A tyrosine sits on a strand of the target, a DUF4099 domain-containing protein from Carboxylicivirga linearis, beside a patch of aliphatic side chains bordered by polar loops. An 81-residue minibinder meets this surface mainly with its second and third helices. Every structure and outcome here is computed, with no affinity measured.

Target sequence: MEQNTRYKLEDVPLSQLEKVGVKRDFMEKMDQRELTDFLNGFRSQKLYTVNAKINDETYRLPAKIRLHREGDEVKVRIHPIQRLHIPDQYMGHTFTNEEKTALINDRNMGKVIELQDLSGKKDKYFIGVDSKTNEIIPL

Starting binder: SEDIKTFEEFLSKLKELQKQAEQATDDKEKRKLVRAMQYLIRLASQLASGGKLSEDDYEVLRNRFFQMIFDIMIEMEDDDQ

This is the structural model for those sequences.
């Protein structure tokens, strides 16, 4: 049975990742499930220390990485560790106080809601809090 | 222009600068645009410290800024990165 992932291994932008301090061999340390998830466009399981130096300022921070398609090109998105912040609205959904409390206390809402992506596509997701970055994520 | 003071003004200006940097053809122009973005984030930090911008709003701007900086740097060809 052939593996069908959203992104192919050869499309991973290794030179872009190397520019931000992620070694070219980072995927060799992933097991099969971790690699499959990453190639499907999920945030990396591990945190990576990402680096940038520009205009005499240096940025060095722990982040998850994610593949993103822009036109015909596969690019990298950086998801830094952040303070837990629950916005009033998220992907077309307005959180109730009960939902905010659940995200703060339980790190998930315990129910499915409808979310709308940037293209306008609607689908149903659970919402949780990433245990490493504190980012609110659709599941 | 106007002095930038609100979350929406900061976010709009950062997005505008990012679009310009994506269209720029050389690293010198990209560095100039990044310098403007770096100034804006320092200003937003100062307003947050002074209570004129919420810490939650500042953190959103700061996270967006980090993502934008890495996106711009990845597209640069300069060896000094």
């Amino acid at each position: 049975m052939e593996q069908n992932t959203r992104y192919k291994l050869e499309d991973v932008p290794l030179s872009q990742l190397e520019k931000v301090g992620v070694k070219r061999d980072f995927m060799e340390k992933m097991d099969q499930r971790e690699l499959t998830d990453f190639l499907n466009g999920f945030r990396s399981q591990k945190l990576y220390t990402v680096n940038a130096k520009i205009n005499d300022e240096t940025y060095r921070l722990p982040a998850k990485i994610r593949l993103h398609r822009e036109g015909d090109e596969v690019k990298v998105r950086i998801h830094p560790i952040q303070r837990l912040h629950i916005p009033d609205q998220y992907m077309g959904h307005t959180f109730t106080n009960e939902e905010k409390t659940a995200l703060i206390n339980d790190r998930n809402m315990g129910k499915v809601i409808e979310l709308q992506d940037l293209s306008g596509k609607k689908d149903k997701y659970f919402i949780g809090v990433d245990s490493k970055t504190n980012e609110i994520i659709p599941l | 222009s106007e002095d930038i003071k609100t979350f929406e003004e900061f976010l709009s200006k950062l997005k505008e600068l990012q679009k310009q940097a994506e269209q720029a053809t050389d690293d010198k122009e990209k560095r100039k645009l990044v310098r403007a973005m770096q100034y804006l984030i320092r200003l937003a930090s100062q307003l947050a410290s002074g209570g004129k911008l919420s810490e939650d709003d500042y953190e959103v701007l700061r996270n967006r800024f980090f993502q934008m900086i890495f996106d711009i740097m990845i597209e640069m060809e300069d060896d000094d990165q």

Each variant is made from the best design so far, called the template, and is compared with it.

The first variant combines Q38R and F66Q, both beside that tyrosine, Tyr59. Binder Gln38, on helix 2, hydrogen-bonds to target Asn55, Tyr59 and the Ile54 backbone, while Phe66, on helix 3, rests against Tyr59 and Leu61. With these edits, the binder ends up with far worse predicted binding. Arg38 forms a salt bridge with target Glu57, and Gln66 touches Leu61 and Pro80, but the pose shifts and helix 2 loses its hydrogen bonds to Asn55. The new charge pair probably cannot repay the lost polar network and aromatic packing.

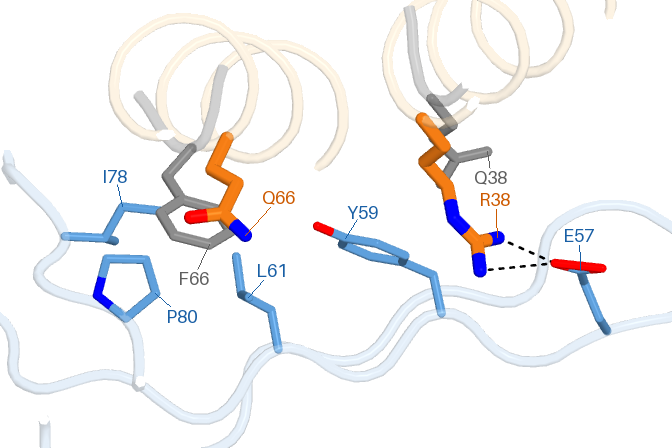
Q38R and F66Q near target Glu57, Tyr59 and Leu61, with the old binder laid onto the new pose, old side chains gray, new ones orange and target residues blue. Throughout, dashed lines are the polar contacts of just the one model drawn; some don't hold up in repeat predictions, and the text doesn't count them.

Next come M73V and E77K. Binder Met73, on helix 3, lies against target Val20 and Ala52; Glu77, in the following loop, has no steady partner. According to the structural model, the pair increases binding, and this variant becomes the template. Val73 touches target Ala52 and Ile54, and Lys77 grazes Lys19. A compact, branched side chain may fit the strand better, though either edit could be responsible.

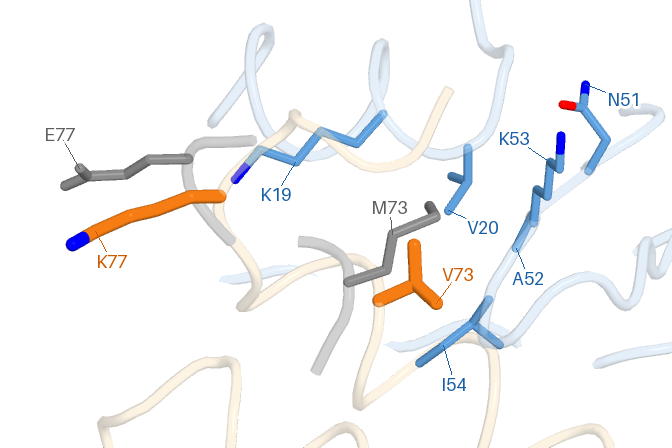
M73V and E77K with target Lys19, Val20, Ala52 and Ile54.

E75R and D78S replace two binder acids. Glu75 forms a salt bridge with target Lys75 but lies near target Glu70, and Asp78 makes no lasting contact. Should these edits be made, recognition of the target is expected to stay about the same. Arg75 pairs with target Glu70 and hydrogen-bonds to the Val76 backbone, yet approaches the positive Lys75 and Arg77; Ser78 brushes Lys19. On this mixed surface, reversing the charge seems to trade one attraction and repulsion for another. The template stays.

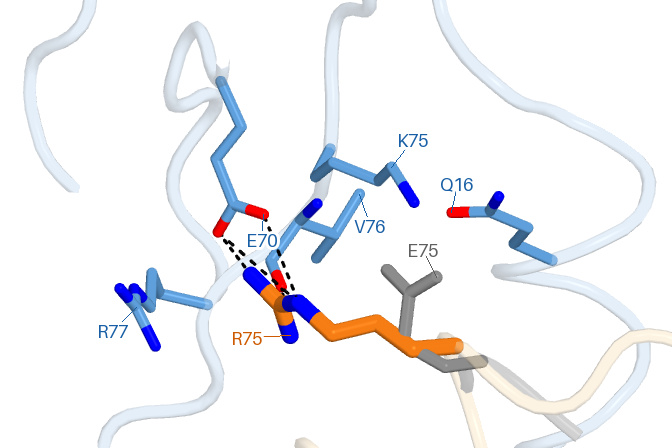
E75R among target Glu70, Lys75, Val76 and Arg77.

E59Q and N63D move a negative charge along helix 3. Binder Glu59 leans on target Arg83, and Asn63 touches and hydrogen-bonds to Gln82. Following these edits, predicted binding is enhanced, and both join the template. Gln59 stays against Arg83, while Asp63 still touches Gln82 but now hydrogen-bonds to the Arg83 backbone. A carboxylate is a good acceptor for a backbone amide, which may explain the gain, although the edits are not separated.

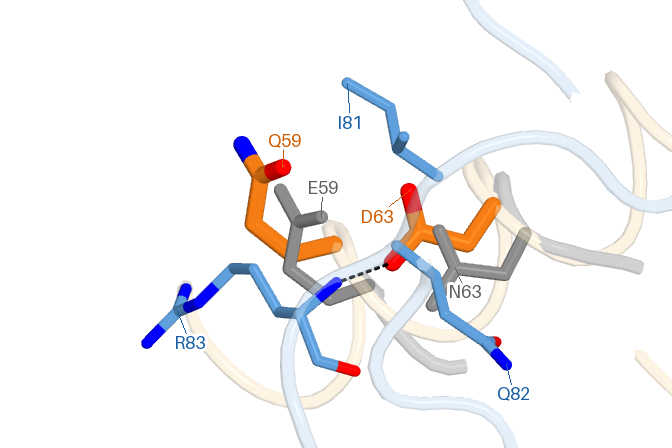
N63D and E59Q beside target Ile81, Gln82 and Arg83.

I74Q and K77Q introduce two glutamines. Binder Ile74 nestles among target Gln16, Val20, Val76 and Ile78, whereas Lys77 only skims Lys19. If these edits go ahead, the template is predicted to be much the better binder. The variant cannot be placed reliably on the target, plausibly because an amide is costly to bury in the largely nonpolar hollow around position 74.

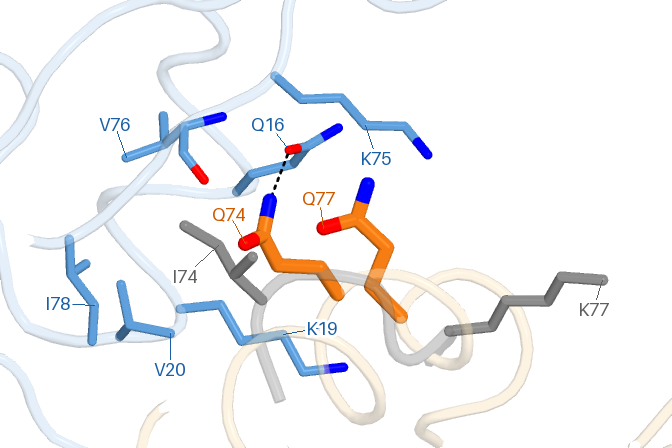
I74Q and K77Q with target Gln16, Lys19, Val20, Val76 and Ile78.

V60I and I74V add a carbon to binder Val60, which touches target His85, and take one from Ile74 in its hollow. Here the binder ends up with about the same modelled binding, and neither edit is kept. Both residues retain their partners, while binder Glu22 gains a salt bridge to target Arg77 and binder Asp71 a hydrogen bond to the Ile78 backbone. Small changes that preserve branched, nonpolar character appear tolerable.

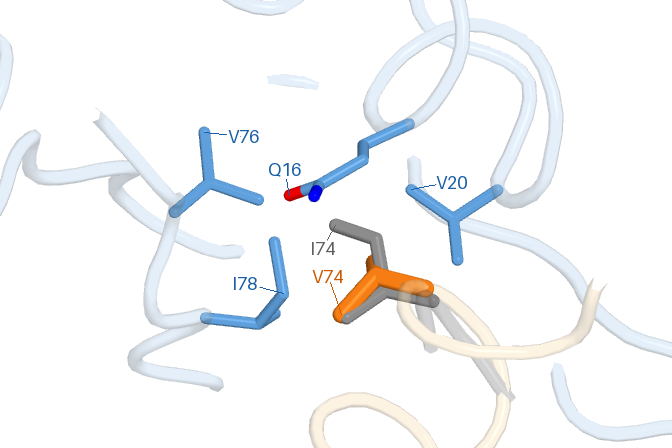
I74V among target Gln16, Val20, Val76 and Ile78.

Q67K and I74T alter binder Gln67, which rests on target Pro80, and again Ile74, beside target Val20 and Ile78. According to the model, the pair sharply decreases binding. No dependable pose emerges. Threonine is about valine's size, so its hydroxyl may be unwelcome in the hollow, but the new charge at 67 could equally be at fault.

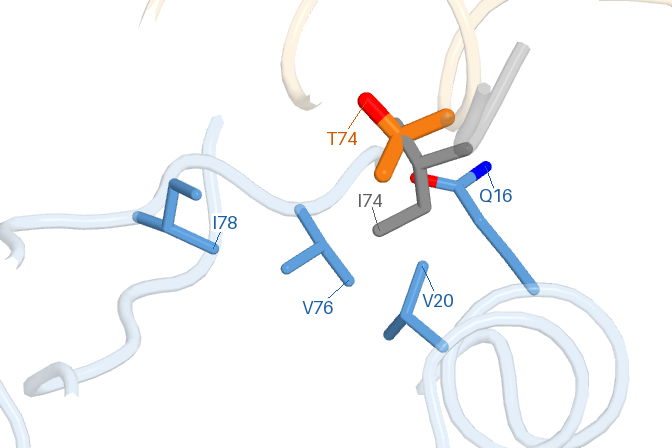
I74T with target Gln16, Val20, Val76 and Ile78.

Q67E and K77I change the binder glutamine on target Pro80 and the loop lysine at the edge of target Lys19. Should both be made, predicted recognition deteriorates greatly. Glu67 still touches Pro80 and Ile77 settles against Lys19, but binder Arg31 and Met76 both leave target Ile54. A charge beside proline or a rearranged loop might be the cost; the contacts do not say which.

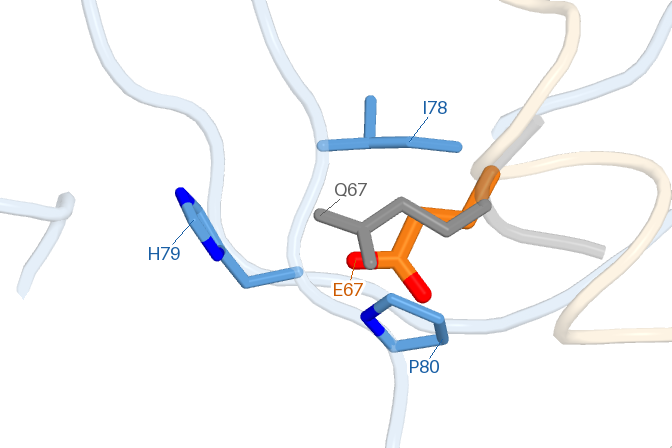
Q67E beside target Ile78, His79 and Pro80.

Q23A and V60I involve binder Gln23, on helix 1 with no regular target contact, and Val60, against target His85. Following these edits, computed binding is essentially unaltered, and the template stays. Ala23 finds no partner and Ile60 keeps His85, suggesting again that position 60 has room for an extra carbon but little use for it.

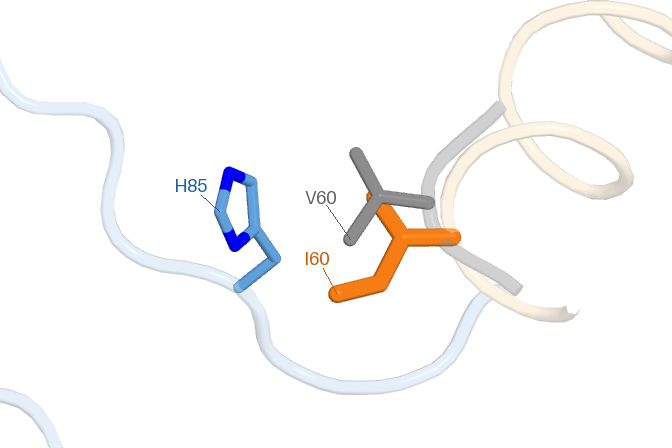
V60I next to target His85.

E75M and K77A remove the charges of binder Glu75, paired with target Lys75, and binder Lys77, which grazes Lys19. If they go ahead, the template is roughly matched in predicted binding, and it remains in place. Met75 has no steady contact, and Ala77 just reaches Lys19. The salt bridge appears dispensable, perhaps because water competes for its charges.

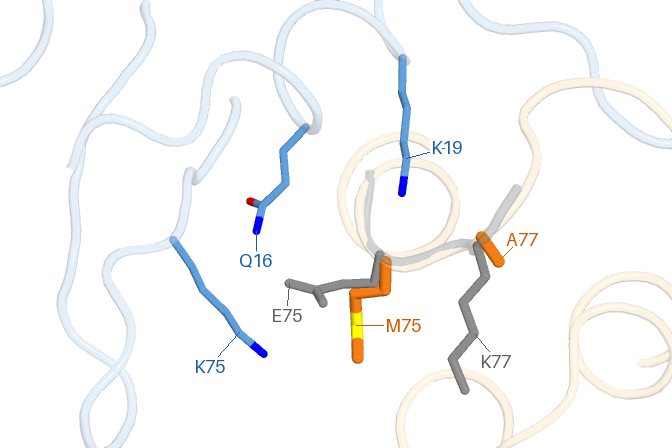
E75M and K77A near target Gln16, Lys19 and Lys75.

F65Q and F70E replace two binder rings. Phe65 touches target Tyr59, while Phe70 sits among Val20, Val50, Asn51, Ala52, Tyr59, Leu61 and Ile78. As for this pair, the binder ends up far weaker in the prediction. It has no trustworthy pose. A carboxylate would probably pay heavily for shedding water in so nonpolar a pocket, and losing the ring at 65 may add to the damage.

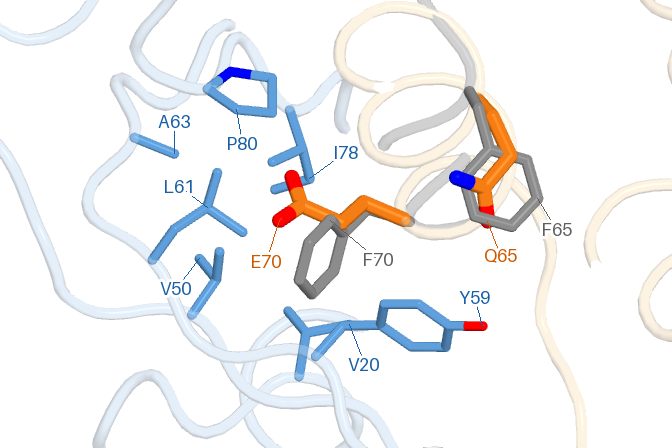
F70E and F65Q, laid onto the earlier design's pose, with target Val20, Val50, Tyr59, Leu61 and Ile78.

Q38N and F70W shorten binder Gln38, which hydrogen-bonds to target Ile54, Asn55 and Tyr59, and enlarge Phe70 in its pocket. According to the structural model, they greatly decrease binding. The placement is again too uncertain to read. Although both edits conserve chemistry, asparagine may fall short of its partners, and tryptophan may overfill the pocket.

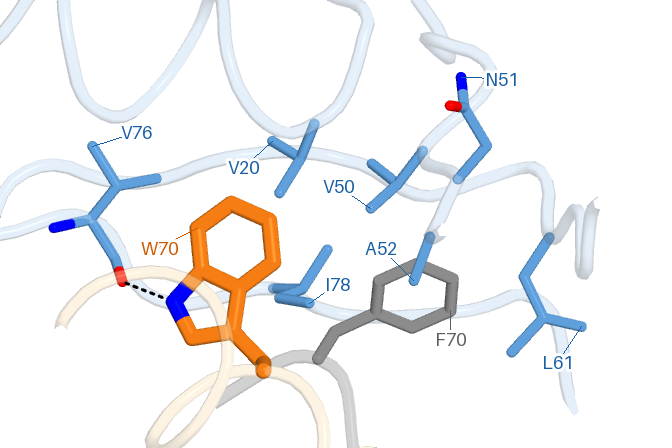
F70W with target Val20, Val50, Ala52, Leu61 and Ile78.

R31H and R35L lie on helix 2. Binder Arg31 touches target Ile54 and hydrogen-bonds through its own backbone to Asn55, with which Arg35 also forms a hydrogen bond. Should these edits be made, recognition is expected to deteriorate severely. His31 loses steady contact, Leu35 merely rests on Asn55, and binder Gln38 also loses its bond to that residue. The polar network around Asn55 probably helps anchor this helix.

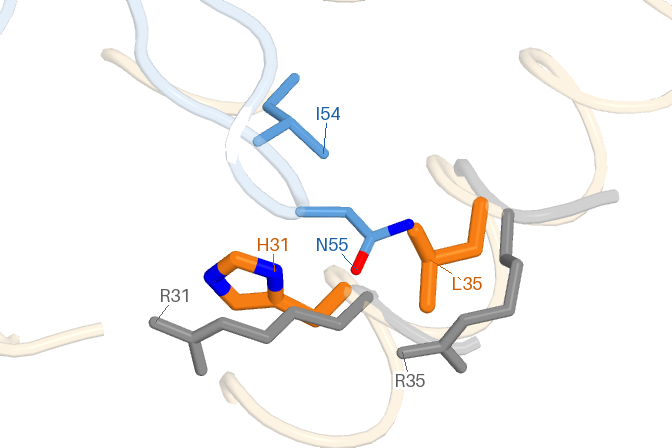
R31H and R35L beside target Ile54 and Asn55.

Q38F and D56Y put rings in place of binder Gln38, part of that network, and Asp56, which forms a salt bridge with target Arg83. Following these edits, modelled binding is much reduced. Phe38 lies against target Tyr59 and Tyr56 hydrogen-bonds to the Leu84 backbone, while binder Phe65 leaves Tyr59 and Arg31 leaves Ile54. The new contacts seem poor compensation for the polar ones they replace.

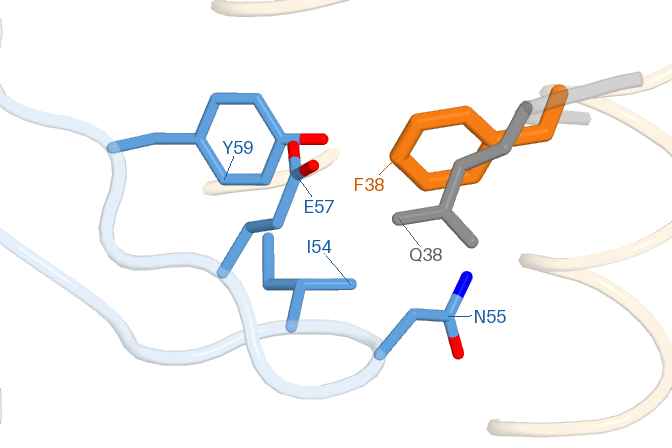
Q38F with target Ile54, Asn55, Glu57 and Tyr59.

Q67K and I74V revisit binder Gln67, on target Pro80, and Ile74, in its hollow. If they go ahead, the template is expected to bind far better than the variant. Lys67 keeps Pro80 and hydrogen-bonds to the target's Ile78 backbone, but Val74 reaches only Gln16 and Val20. Binder Phe65 also leaves Tyr59, and Glu75 switches from target Lys75 to Arg77. Since I74V is tolerated alongside V60I, suspicion falls on Lys67, alone or in combination with the smaller valine.

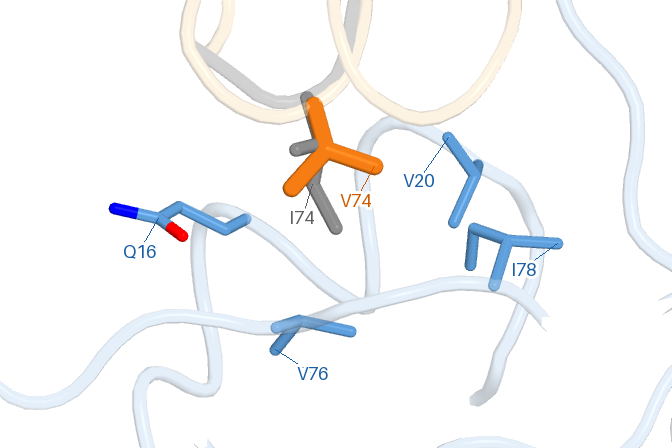
I74V shown with target Gln16, Val20, Val76 and Ile78.

D63A and K77W change binder Asp63, which touches target Gln82 and bonds to the Arg83 backbone, and Lys77, in glancing contact with Lys19. With this pair, the binder ends up with much poorer predicted binding. Ala63 keeps Gln82 but loses the hydrogen bond. Trp77 covers target Lys19 and Val20, while binder Ile74 loses Val76 and Ile78, and Arg31 loses Ile54. Either the missing bond or displacement by the bulky ring could account for the drop.

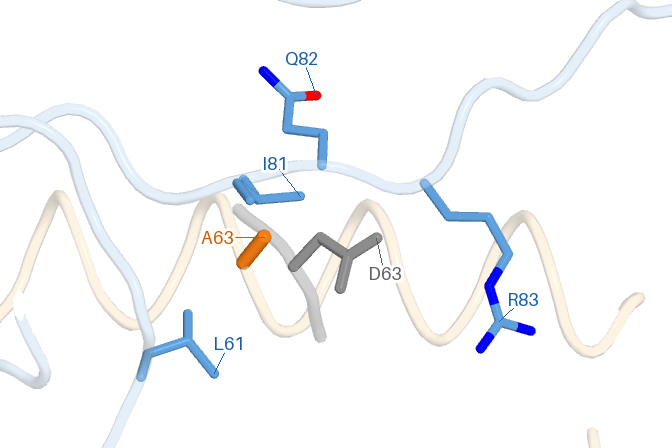
D63A near target Leu61, Ile81, Gln82 and Arg83.

Q67R and D78N affect binder Gln67, against target Pro80, and Asp78, which brushes Lys19 in this template. According to the model, they decrease binding by a wide margin. Arg67 keeps Pro80 and gains a salt bridge with target Glu135, Asn78 has no steady partner, and binder Gln38 loses its bond to the Ile54 backbone. These contacts hardly explain so large a loss, though it fits the other variants with a charge at 67.

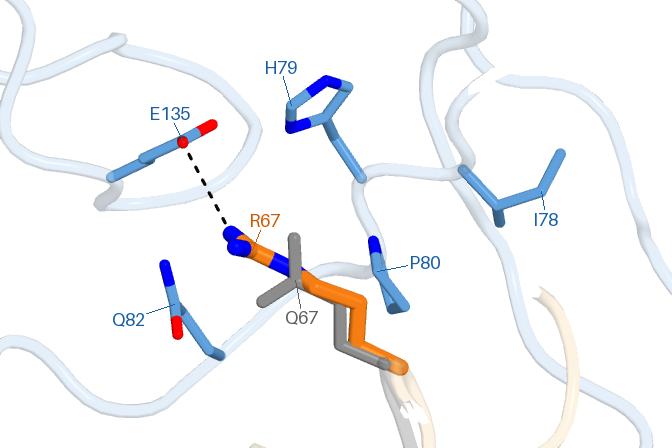
Q67R with target Ile78, Pro80, Gln82 and Glu135.

The best design overall is the template carrying E59Q, N63D, M73V and E77K. It is predicted to bind far better than the starting binder, and its interface is modelled with confidence.

Final binder: SEDIKTFEEFLSKLKELQKQAEQATDDKEKRKLVRAMQYLIRLASQLASGGKLSEDDYQVLRDRFFQMIFDIVIEMKDDDQ

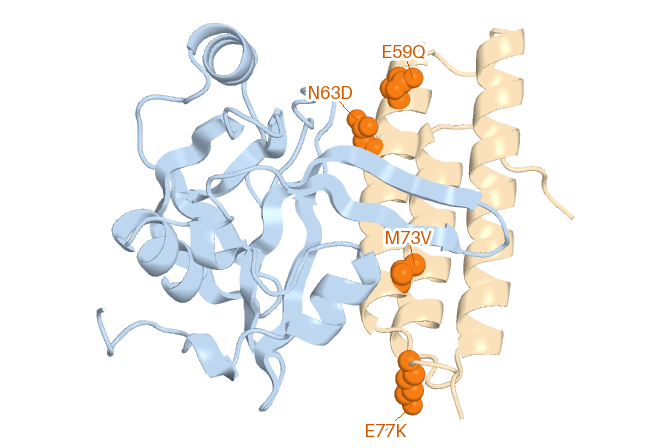
The final complex, with the target pale blue, the binder pale orange and side chains that differ from the start as orange spheres.

The predictions favor a nonpolar center on binder helix 3: Phe70 in the aliphatic pocket, Phe65, Phe66 and Ile69 against target Tyr59, Val73 over Ala52 and Ile54, and isoleucine or valine at 74. They also favor polar anchors on either side. Binder Arg31, Arg35 and Gln38 hold the target around Asn55, while Asp56, Gln59 and Asp63 meet the loop at Gln82 and Arg83. Neutral glutamine is preferred at 67 and lysine is retained at 77, with some freedom at 23, 60 and 75.

The changes to avoid, by the same predictions, are a charge at binder position 67, an acid or a larger ring at 70, polar side chains at 65, 66 or 74, bulky hydrophobic ones at 77, and anything that breaks the hydrogen bonds to target Asn55 or the Arg83 backbone. Because every variant pairs two edits, these preferences are inferences, firmest at Gln38, Gln67 and Phe70, where different replacements repeatedly accompany large predicted losses.